# Reading a nanobody interface on a bacterial VRR-NUC protein

The surface this binder covers runs across two helices, the strand between them and nearby loops of a bacterial VRR-NUC domain-containing protein. The binder is a 126-residue nanobody. All structures and outcomes here come from computation, and no affinity has been measured.

Target sequence: MSSTPEGKVKKDIKKLLDEAGFWRAGAKQPDIPVAGSYYMPVQNGMGVIGIPDFVGVAWGGRRFDIEAKAPGEAPTPNQLKRHEEIVAAGGIVLVVDDVSKLAEFFNDHPPNEPWEPPCR

Starting nanobody: EVQLQASGGGLVQAGGSLRLSCAASGRTSSISGMAWFRQAPGKEREFVTAISSDGSSTSYTDSVKGRFTISRDNAKNTVYLEMNSLKPEDTAVYYCATERLDHSYLYEHELLYDYWGQGTQVTVSS

Modelled complex:
């Protein structure tokens, strides 16, 4: 899991979400005020190809998805298709290859506050 | 909130050159990759070019390769589009756009860009 660069990014994202007060599906409630929720779709070949690594709700009820990538690596064509589908429906897609940029994003857009991205 | 200001458009004869600028301002921790799109009269908006936040990667639509060059000056939070060998088919309103979260991939689909400038008109006469 953490033995690959992408696996390390995914682990770091999970840690950041947990520490920021996101309630992971099936886990105990966070010790701090709940900032959002998330789950990690199972990657066993039976699900939809290219679905993002994290799916959740934050920012006042907004659906979000996070795609973890090794630093400098692009999403696959299937992942890009999923991103287009999600955004067209009004969801938020975040491609993360460096967890510190996600932490900065949370500072600029606190997950426990409503935030309306520009209409498309 | 990021605000984008596109400028530098105008009227130019075919074969001529023009330089567009897109200046970013507003409250942000960093400026993500930037893209130019264009919309000709009666046409849908189409991808032209994009550049990564550190300038190390670029992407161009086929019809502008070799003629257009994108660059950026991060000290000024500004992206430039040098347009050479202009053709009447390049006539359009040019828009710059950026994403809310920085990453290494350069999206070409307009739906994946969050912040947009108001556009600048480029008209190429024959």
């Amino acid at each position: 899991m953490s033995s690959t660069p992408e696996g390390k990014v995914k682990k770091d994202i999970k840690k950041l979400l947990d520490e920021a007060g996101f309630w992971r599906a099936g886990a105990k409630q966070p010790d701090i005020p709940v900032a959002g929720s998330y789950y990690m779709p199972v990657q066993n070949g039976m699900g939809v190809i290219g679905i993002p690594d994290f799916v959740g709700v934050a920012w006042g009820g907004r659906r979000f998805d996070i795609e973890a990538k090794a630093p400098g690596e692009a999403p696959t064509p299937n992942q890009l298709k999923r991103h287009e589908e999600i955004v067209a429906a009004g969801g938020i897609v975040l491609v993360v290859d460096d967890v510190s940029k996600l932490a900065e994003f949370f500072n600029d857009h606190p997950p426990n506050e409503p935030w309306e991205p520009p209409c498309r | 909130e990021v605000q984008l200001q596109a400028s530098g458009g105008g009227l130019v004869q075919a074969g001529g050159s023009l330089r567009l600028s897109c200046a970013a301002s507003g409250r942000t921790s960093s400026i993500s990759g930037m893209a130019w799109f264009r919309q000709a009269p009666g046409k849908e908006r189409e991808f032209v070019t994009a550049i990564s936040s550190d300038g190390s990667s670029t992407s161009y639509t086929d019809s502008v390769k070799g003629r257009f060059t994108i660059s950026r000056d991060n000290a000024k939070n500004t992206v430039y589009l040098e347009m050479n060998s202009l053709k009447p088919e390049d006539t359009a309103v040019y828009y710059c756009a950026t994403e809310r979260l920085d990453h290494s991939y350069l999206y070409e689909h307009e739906l994946l860009y969050d912040y947009w400038g108001q556009g600048t008109q480029v008209t190429v006469s024959s």

Numbering runs sequentially along each chain, without an antibody numbering scheme. At the start, the binder's CDR3 loop carries the interface, reaching from the target's Leu80, His83 and Val87 across Leu94 and Val95 to Phe105 and Trp115. Each mutant has one change in the binder and is compared with the baseline, the best design up to that point.

## Leu112 to Tyr

Should changing Leu112 to Tyr leave the binder worse off than the baseline?

Prediction: No, it should bind better, and this mutant becomes the baseline. In CDR3, leucine rests against the target's His83 and Val87. Tyrosine instead lies on Leu80 and Val95 and hydrogen bonds to His83. The binder's His103 also gains a hydrogen bond to the backbone of target Val95, while its His109 meets target Leu80 and bonds to Glu84. A ring with a polar tip seems to suit this partly greasy, partly polar spot.

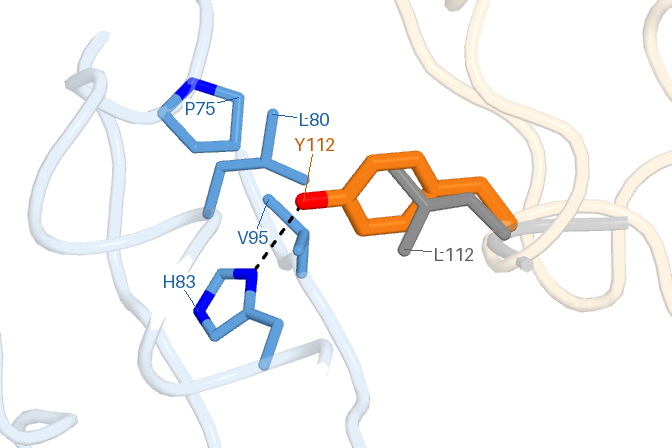
Leu112 to Tyr near target Pro75, Leu80, His83 and Val95, with the old binder laid onto the new pose, the old side chain gray, the new one orange and target residues blue. Here and below, any dashes link polar atoms that lie close in one sampled model; some don't hold up in repeat predictions, and the text doesn't count them.

## His103 to Phe

What does changing His103 to Phe do to binding?

Prediction: Binding becomes far weaker, and the change is dropped. This CDR3 histidine touches the target's Val95 and hydrogen bonds to its backbone. Phenylalanine has no ring nitrogen to offer that bond, a plausible cause, though the mutant yields no reliable pose to confirm it.

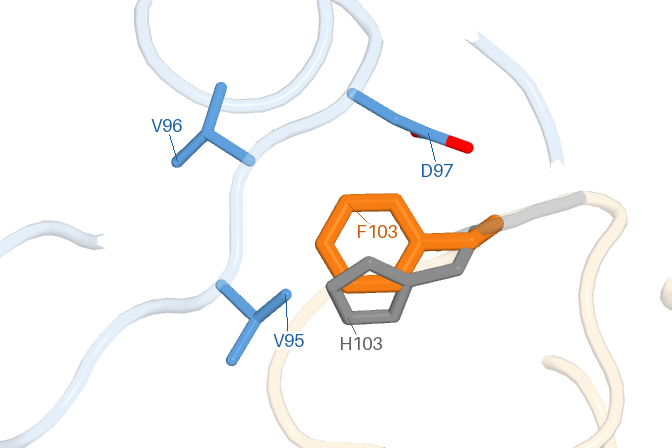
His103 to Phe beside target Val95, Val96 and Asp97.

## Leu111 to Tyr

How does changing Leu111 to Tyr affect expected affinity?

Prediction: It probably lowers it, so leucine stays. This CDR3 leucine sits against His83 and Glu84 on a target helix, whereas tyrosine touches Val87. The binder also loses hydrogen bonds from Ser29 to target Asp108 and from His103 to target Val95, and its His109 leaves target Leu80. The larger ring may nudge the loop out of place.

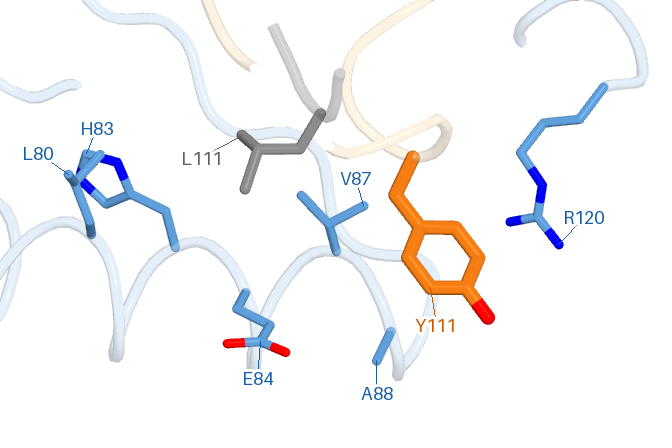
Leu111 to Tyr with target His83, Glu84 and Val87.

## Leu111 to Arg

Is changing Leu111 to Arg a good idea or a bad one?

Prediction: A bad one, as binding drops, and the baseline stands. Arginine might seem a natural partner for the target's Glu84, but the mutant has no dependable placement. A long, charged chain may be a poor substitute for leucine's compact fit against His83 and Glu84.

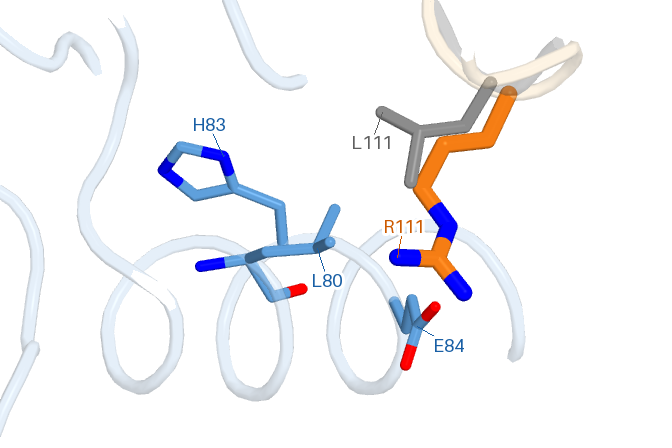
Leu111 to Arg, laid onto the earlier design's pose, near target Leu80, His83 and Glu84.

## Tyr107 to Trp

Would changing Tyr107 to Trp improve the binder?

Prediction: Probably not; it looks about the same, and tyrosine is kept. This CDR3 ring lies on the target's Pro75 and Val95. Tryptophan holds both and adds Ala74, while the binder's Tyr105 loses touch with target Glu73. Either aromatic side chain appears adequate here.

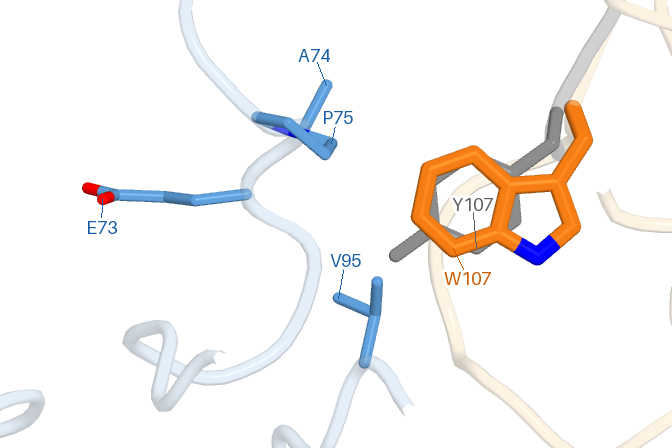
Tyr107 to Trp with target Ala74, Pro75 and Val95.

## Leu101 to Ala

Does changing Leu101 to Ala give a poorer binder?

Prediction: Yes, a far poorer one, which is set aside. This CDR3 leucine nestles among the target's Leu94, Lys101 and Phe105, between strand and helix. The mutant cannot be placed with confidence, but alanine's lone methyl group would likely leave that largely nonpolar space unfilled.

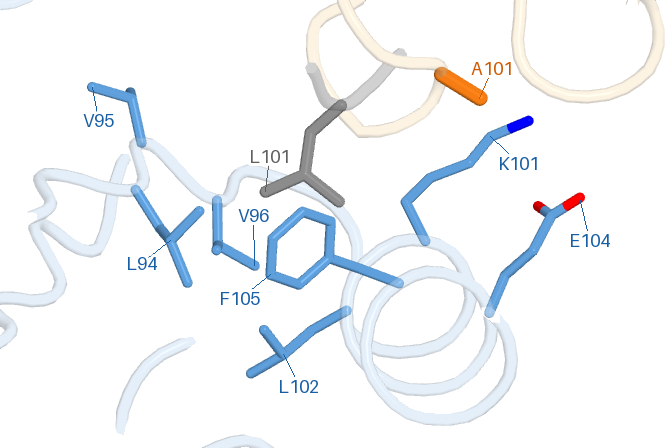
Leu101 to Ala among target Leu94, Lys101, Leu102 and Phe105.

## Ser30 to Thr

Should the Ser30 to Thr mutant fall behind the baseline?

Prediction: No, it should bind about as well, and serine stays. In CDR1, serine only grazes the target's Glu104, and threonine only grazes Asp108. With so little contact, an extra methyl group seems to matter little.

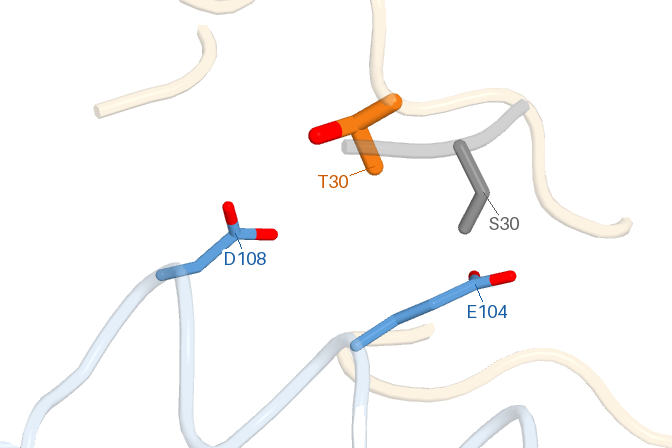
Ser30 to Thr near target Glu104 and Asp108.

## Arg100 to Phe

What follows for binding when Arg100 changes to Phe?

Prediction: Binding becomes far stronger, making this the new baseline. The CDR3 arginine leans on the target's Leu94 and Phe105 and hydrogen bonds to the Val93 backbone. Phenylalanine gives up that bond but contacts Ile92, Leu94, Phe105, Trp115 and Pro118. This hydrophobic pocket probably welcomes an uncharged ring.

Elsewhere, the binder gains hydrogen bonds from Glu1 to target Trp115 and from the Tyr113 backbone to target Arg120. Its losses include the salt bridge from Asp102 to target Lys101.

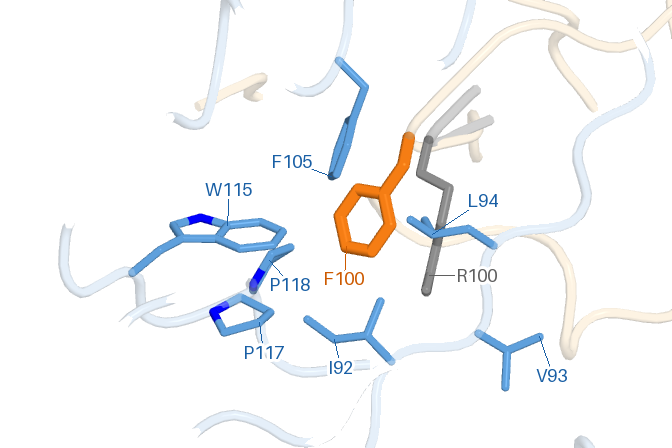
Arg100 to Phe among target Ile92, Leu94, Phe105, Trp115 and Pro118.

## Leu111 to Ile

Which way does changing Leu111 to Ile move expected affinity?

Prediction: Probably upward, and isoleucine joins Tyr112 and Phe100 in the baseline. Leucine by now touches the target's His83, Glu84 and Val87, with a backbone hydrogen bond to Arg120. Isoleucine keeps all but the His83 contact, so the contacts do not explain the gain. Its branching nearer the backbone might steady the loop.

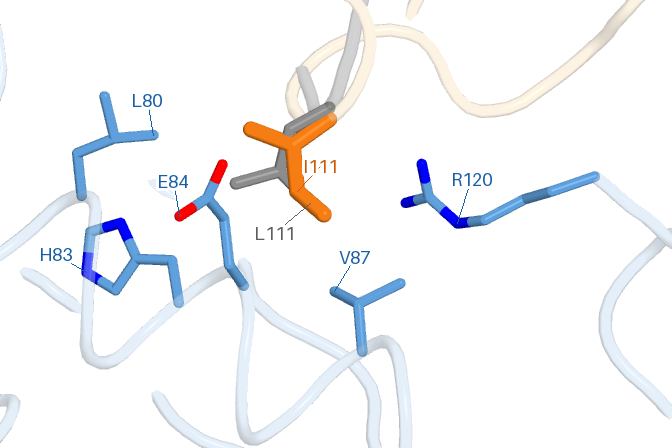
Leu111 to Ile with target His83, Glu84, Val87 and Arg120.

## Ile111 to Asp

Is changing Ile111 to Asp a good move for binding?

Prediction: No, binding drops sharply, and isoleucine stays. No trustworthy pose emerges for the mutant. Aspartate would presumably put a negative charge beside the target's Glu84 while removing the nonpolar surface that covers Val87.

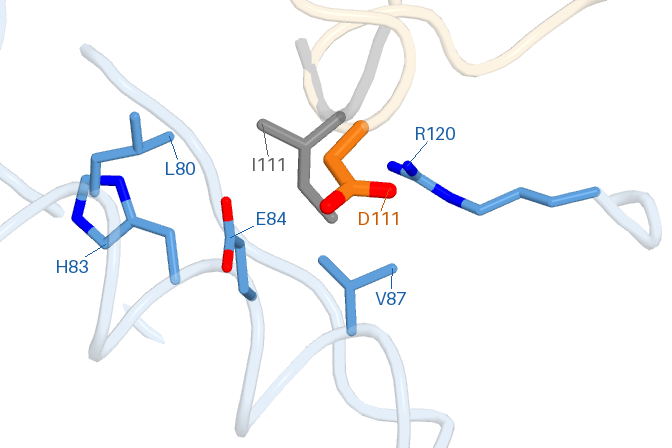
Ile111 to Asp near target Glu84, Val87 and Arg120.

## Tyr115 to Lys

Would changing Tyr115 to Lys make a better binder?

Prediction: Probably not; it looks far worse and is discarded. This CDR3 tyrosine rests on the target's Pro118, while lysine finds no lasting partner. The binder's Ser30, Phe100 and Tyr112 also lose their links to target Glu104, Ile92 and Pro75, respectively. Aromatic rings pair well with proline, and this pairing may brace the wider interface.

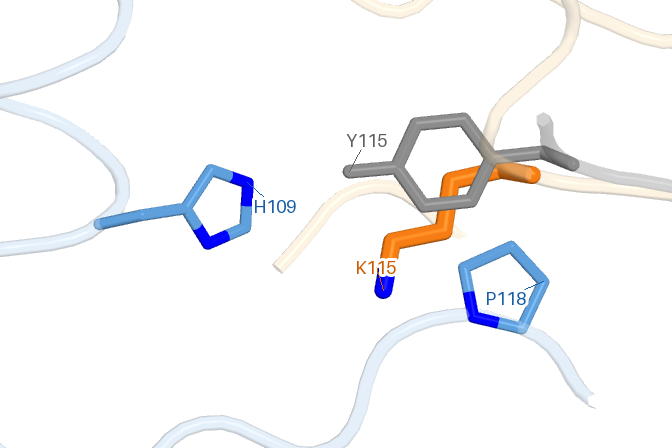
Tyr115 to Lys near target His109 and Pro118.

## Tyr112 to Lys

Is the Tyr112 to Lys mutant a poorer binder than the baseline?

Prediction: Yes, much poorer, so tyrosine remains. Tyrosine now spans the target's Pro75, Leu80, His83 and Val95 and hydrogen bonds to His83. Lysine keeps that bond but packs only against Leu80. The binder's His103 also lets go of target Val95, and its His109 of Leu80. The bond alone is apparently not enough.

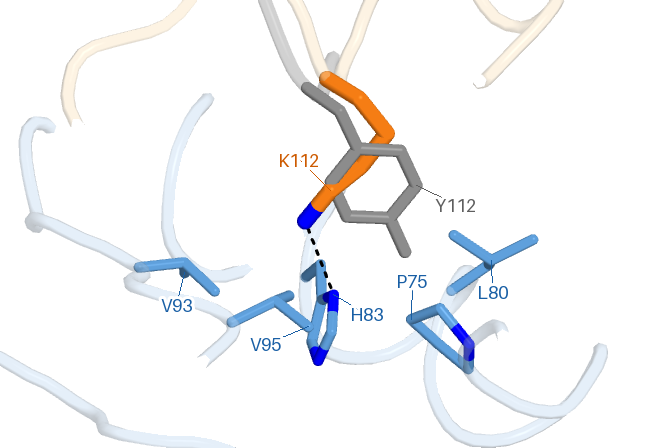
Tyr112 to Lys with target Pro75, Leu80, His83 and Val95.

## Ile111 to Gly

Should changing Ile111 to Gly cost the binder anything?

Prediction: Yes, it should bind far worse, and the baseline holds. The backbone bond to the target's Arg120 survives, but the packing against Glu84 and Val87 vanishes. The binder's Ser104 loses its backbone bond to target Asp97, and its Tyr112 slips off target Val95. Taken together, the changes at 111 suggest a need for a medium-sized, branched, nonpolar side chain.

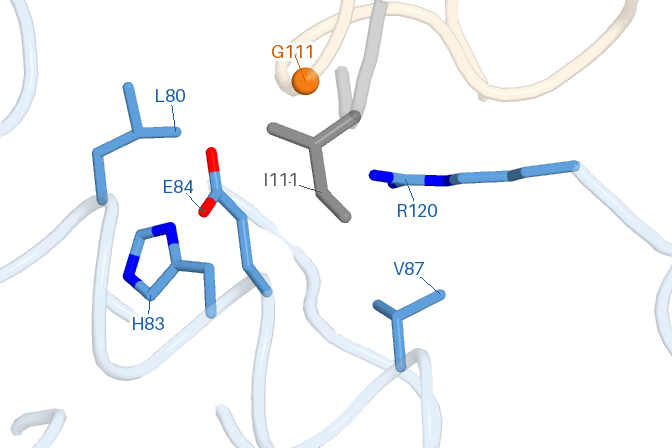
Ile111 to Gly near target Glu84, Val87 and Arg120.

## Tyr112 to Trp

What consequence does changing Tyr112 to Trp have?

Prediction: Binding becomes far weaker, and the change is not kept. Tryptophan touches the same target residues, Pro75, Leu80, His83 and Val95, but makes no hydrogen bond to His83. The binder's His103 also loses its bond to the target's Val95 backbone. New packing by binder Leu101 and Tyr105 does not compensate, suggesting that extra bulk cannot replace well-placed polar groups here.

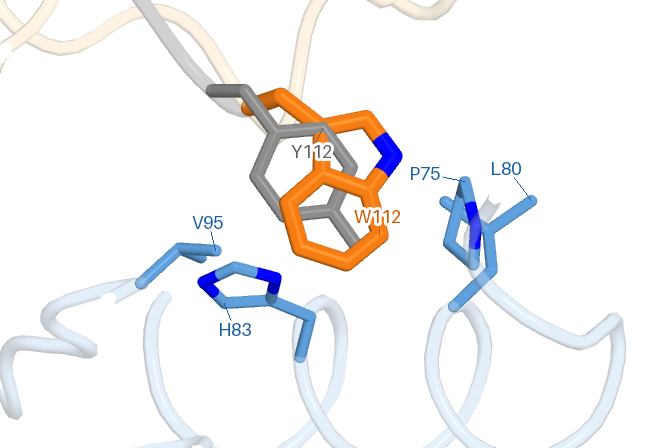
Tyr112 to Trp among target Pro75, Leu80, His83 and Val95.

## Tyr112 to Gly

How does expected affinity respond to changing Tyr112 to Gly?

Prediction: It probably falls, and tyrosine stays. Glycine keeps none of the ring's contacts. The binder also loses the bond from His103 to target Val95, and the contacts of Tyr105 with target Gly72 and His109 with target Leu80. The contacts leave unexplained why this loss is milder than with lysine or tryptophan.

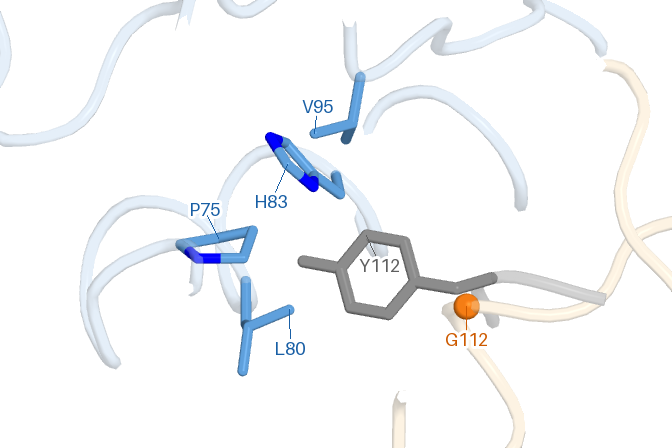
Tyr112 to Gly beside target Pro75, Leu80, His83 and Val95.

## Phe100 to Ile

Is changing Phe100 to Ile a good or bad idea?

Prediction: A bad idea, with a large drop in binding, so phenylalanine stays. Isoleucine still touches the target's Phe105, Trp115 and Pro118 but misses Ile92 and Leu94 on the strand. Being hydrophobic seems insufficient without the ring's reach.

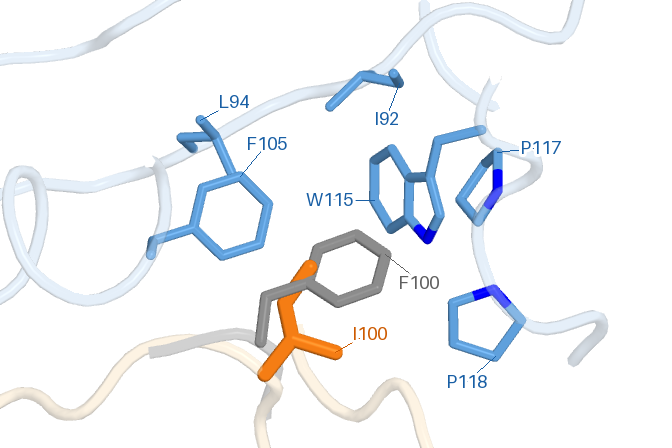
Phe100 to Ile among target Ile92, Leu94, Phe105, Trp115 and Pro118.

## Phe100 to Arg

Would changing Phe100 back to Arg help the binder?

Prediction: Probably not; it looks far worse, and the baseline is unchanged. Arginine contacts the target's Leu94, Phe105 and Trp115 but not Ile92 or Pro118. The salt bridge from binder Asp102 to target Lys101 returns, while binder Ser30 and Tyr112 lose their links to target Glu104 and Pro75. Filling the pocket appears to be worth more than that salt bridge.

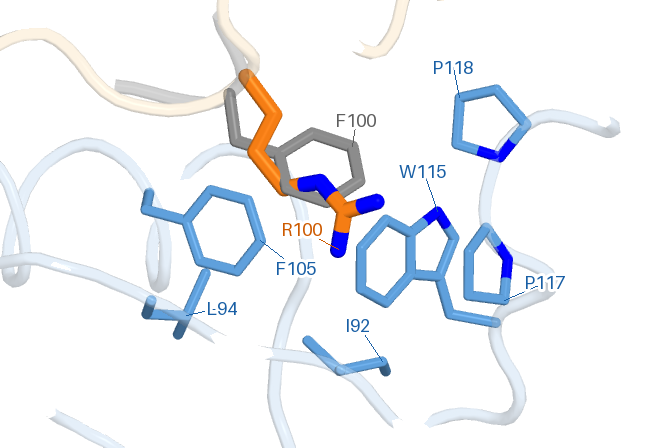
Phe100 to Arg with target Ile92, Leu94, Phe105, Trp115 and Pro118.

## Tyr105 to Val

Does changing Tyr105 to Val produce a poorer binder?

Prediction: No, a roughly equivalent one, and tyrosine is retained. This CDR3 residue lies along a target loop, tyrosine touching Gly72 and Ala74, valine Gly72 and Glu73. The mutant gains contacts elsewhere, including a salt bridge from binder Arg27 to target Asp108, with no net benefit. A ring seems optional here.

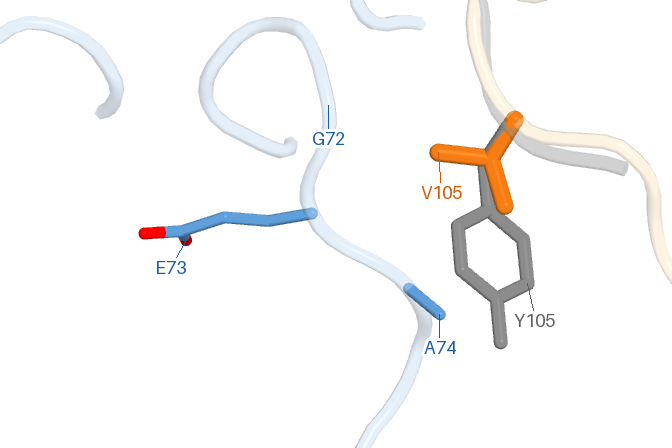
Tyr105 to Val beside target Gly72, Glu73 and Ala74.

## The resulting design

The best design carries three changes: Leu112 to Tyr, Arg100 to Phe and Leu111 to Ile. It is predicted to bind far better than the starting nanobody, with a confidently modelled interface.

Final nanobody: EVQLQASGGGLVQAGGSLRLSCAASGRTSSISGMAWFRQAPGKEREFVTAISSDGSSTSYTDSVKGRFTISRDNAKNTVYLEMNSLKPEDTAVYYCATEFLDHSYLYEHEIYYDYWGQGTQVTVSS

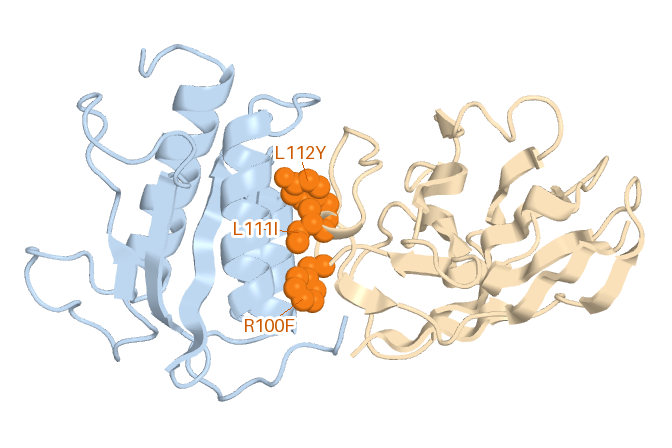
The whole final complex, with the target pale blue, the binder pale orange and the side chains that differ from the start as orange spheres.

## What this target wants from a binder

The predictions favor a CDR3 that fills the target's nonpolar patches while keeping particular hydrogen bonds. Binder position 100 does best with phenylalanine, spanning the pocket from target Ile92 to Pro118. Leucine at 101 fills the space beside target Phe105, and tyrosine at 115 covers target Pro118. Position 111 prefers isoleucine against target Glu84 and Val87. Tyrosine at 112 combines broad packing with a bond to target His83, and histidine at 103 bonds to the target's Val95 backbone.

The predictions argue against the charged side chains tried at 100, 111, 112 and 115, and against shrinking 100, 101, 111 or 112. They also disfavor tyrosine at 111, and rings that give up the hydrogen bond at 103 or 112. Positions 30, 105 and 107 each tolerate the one change tried, without a predicted gain.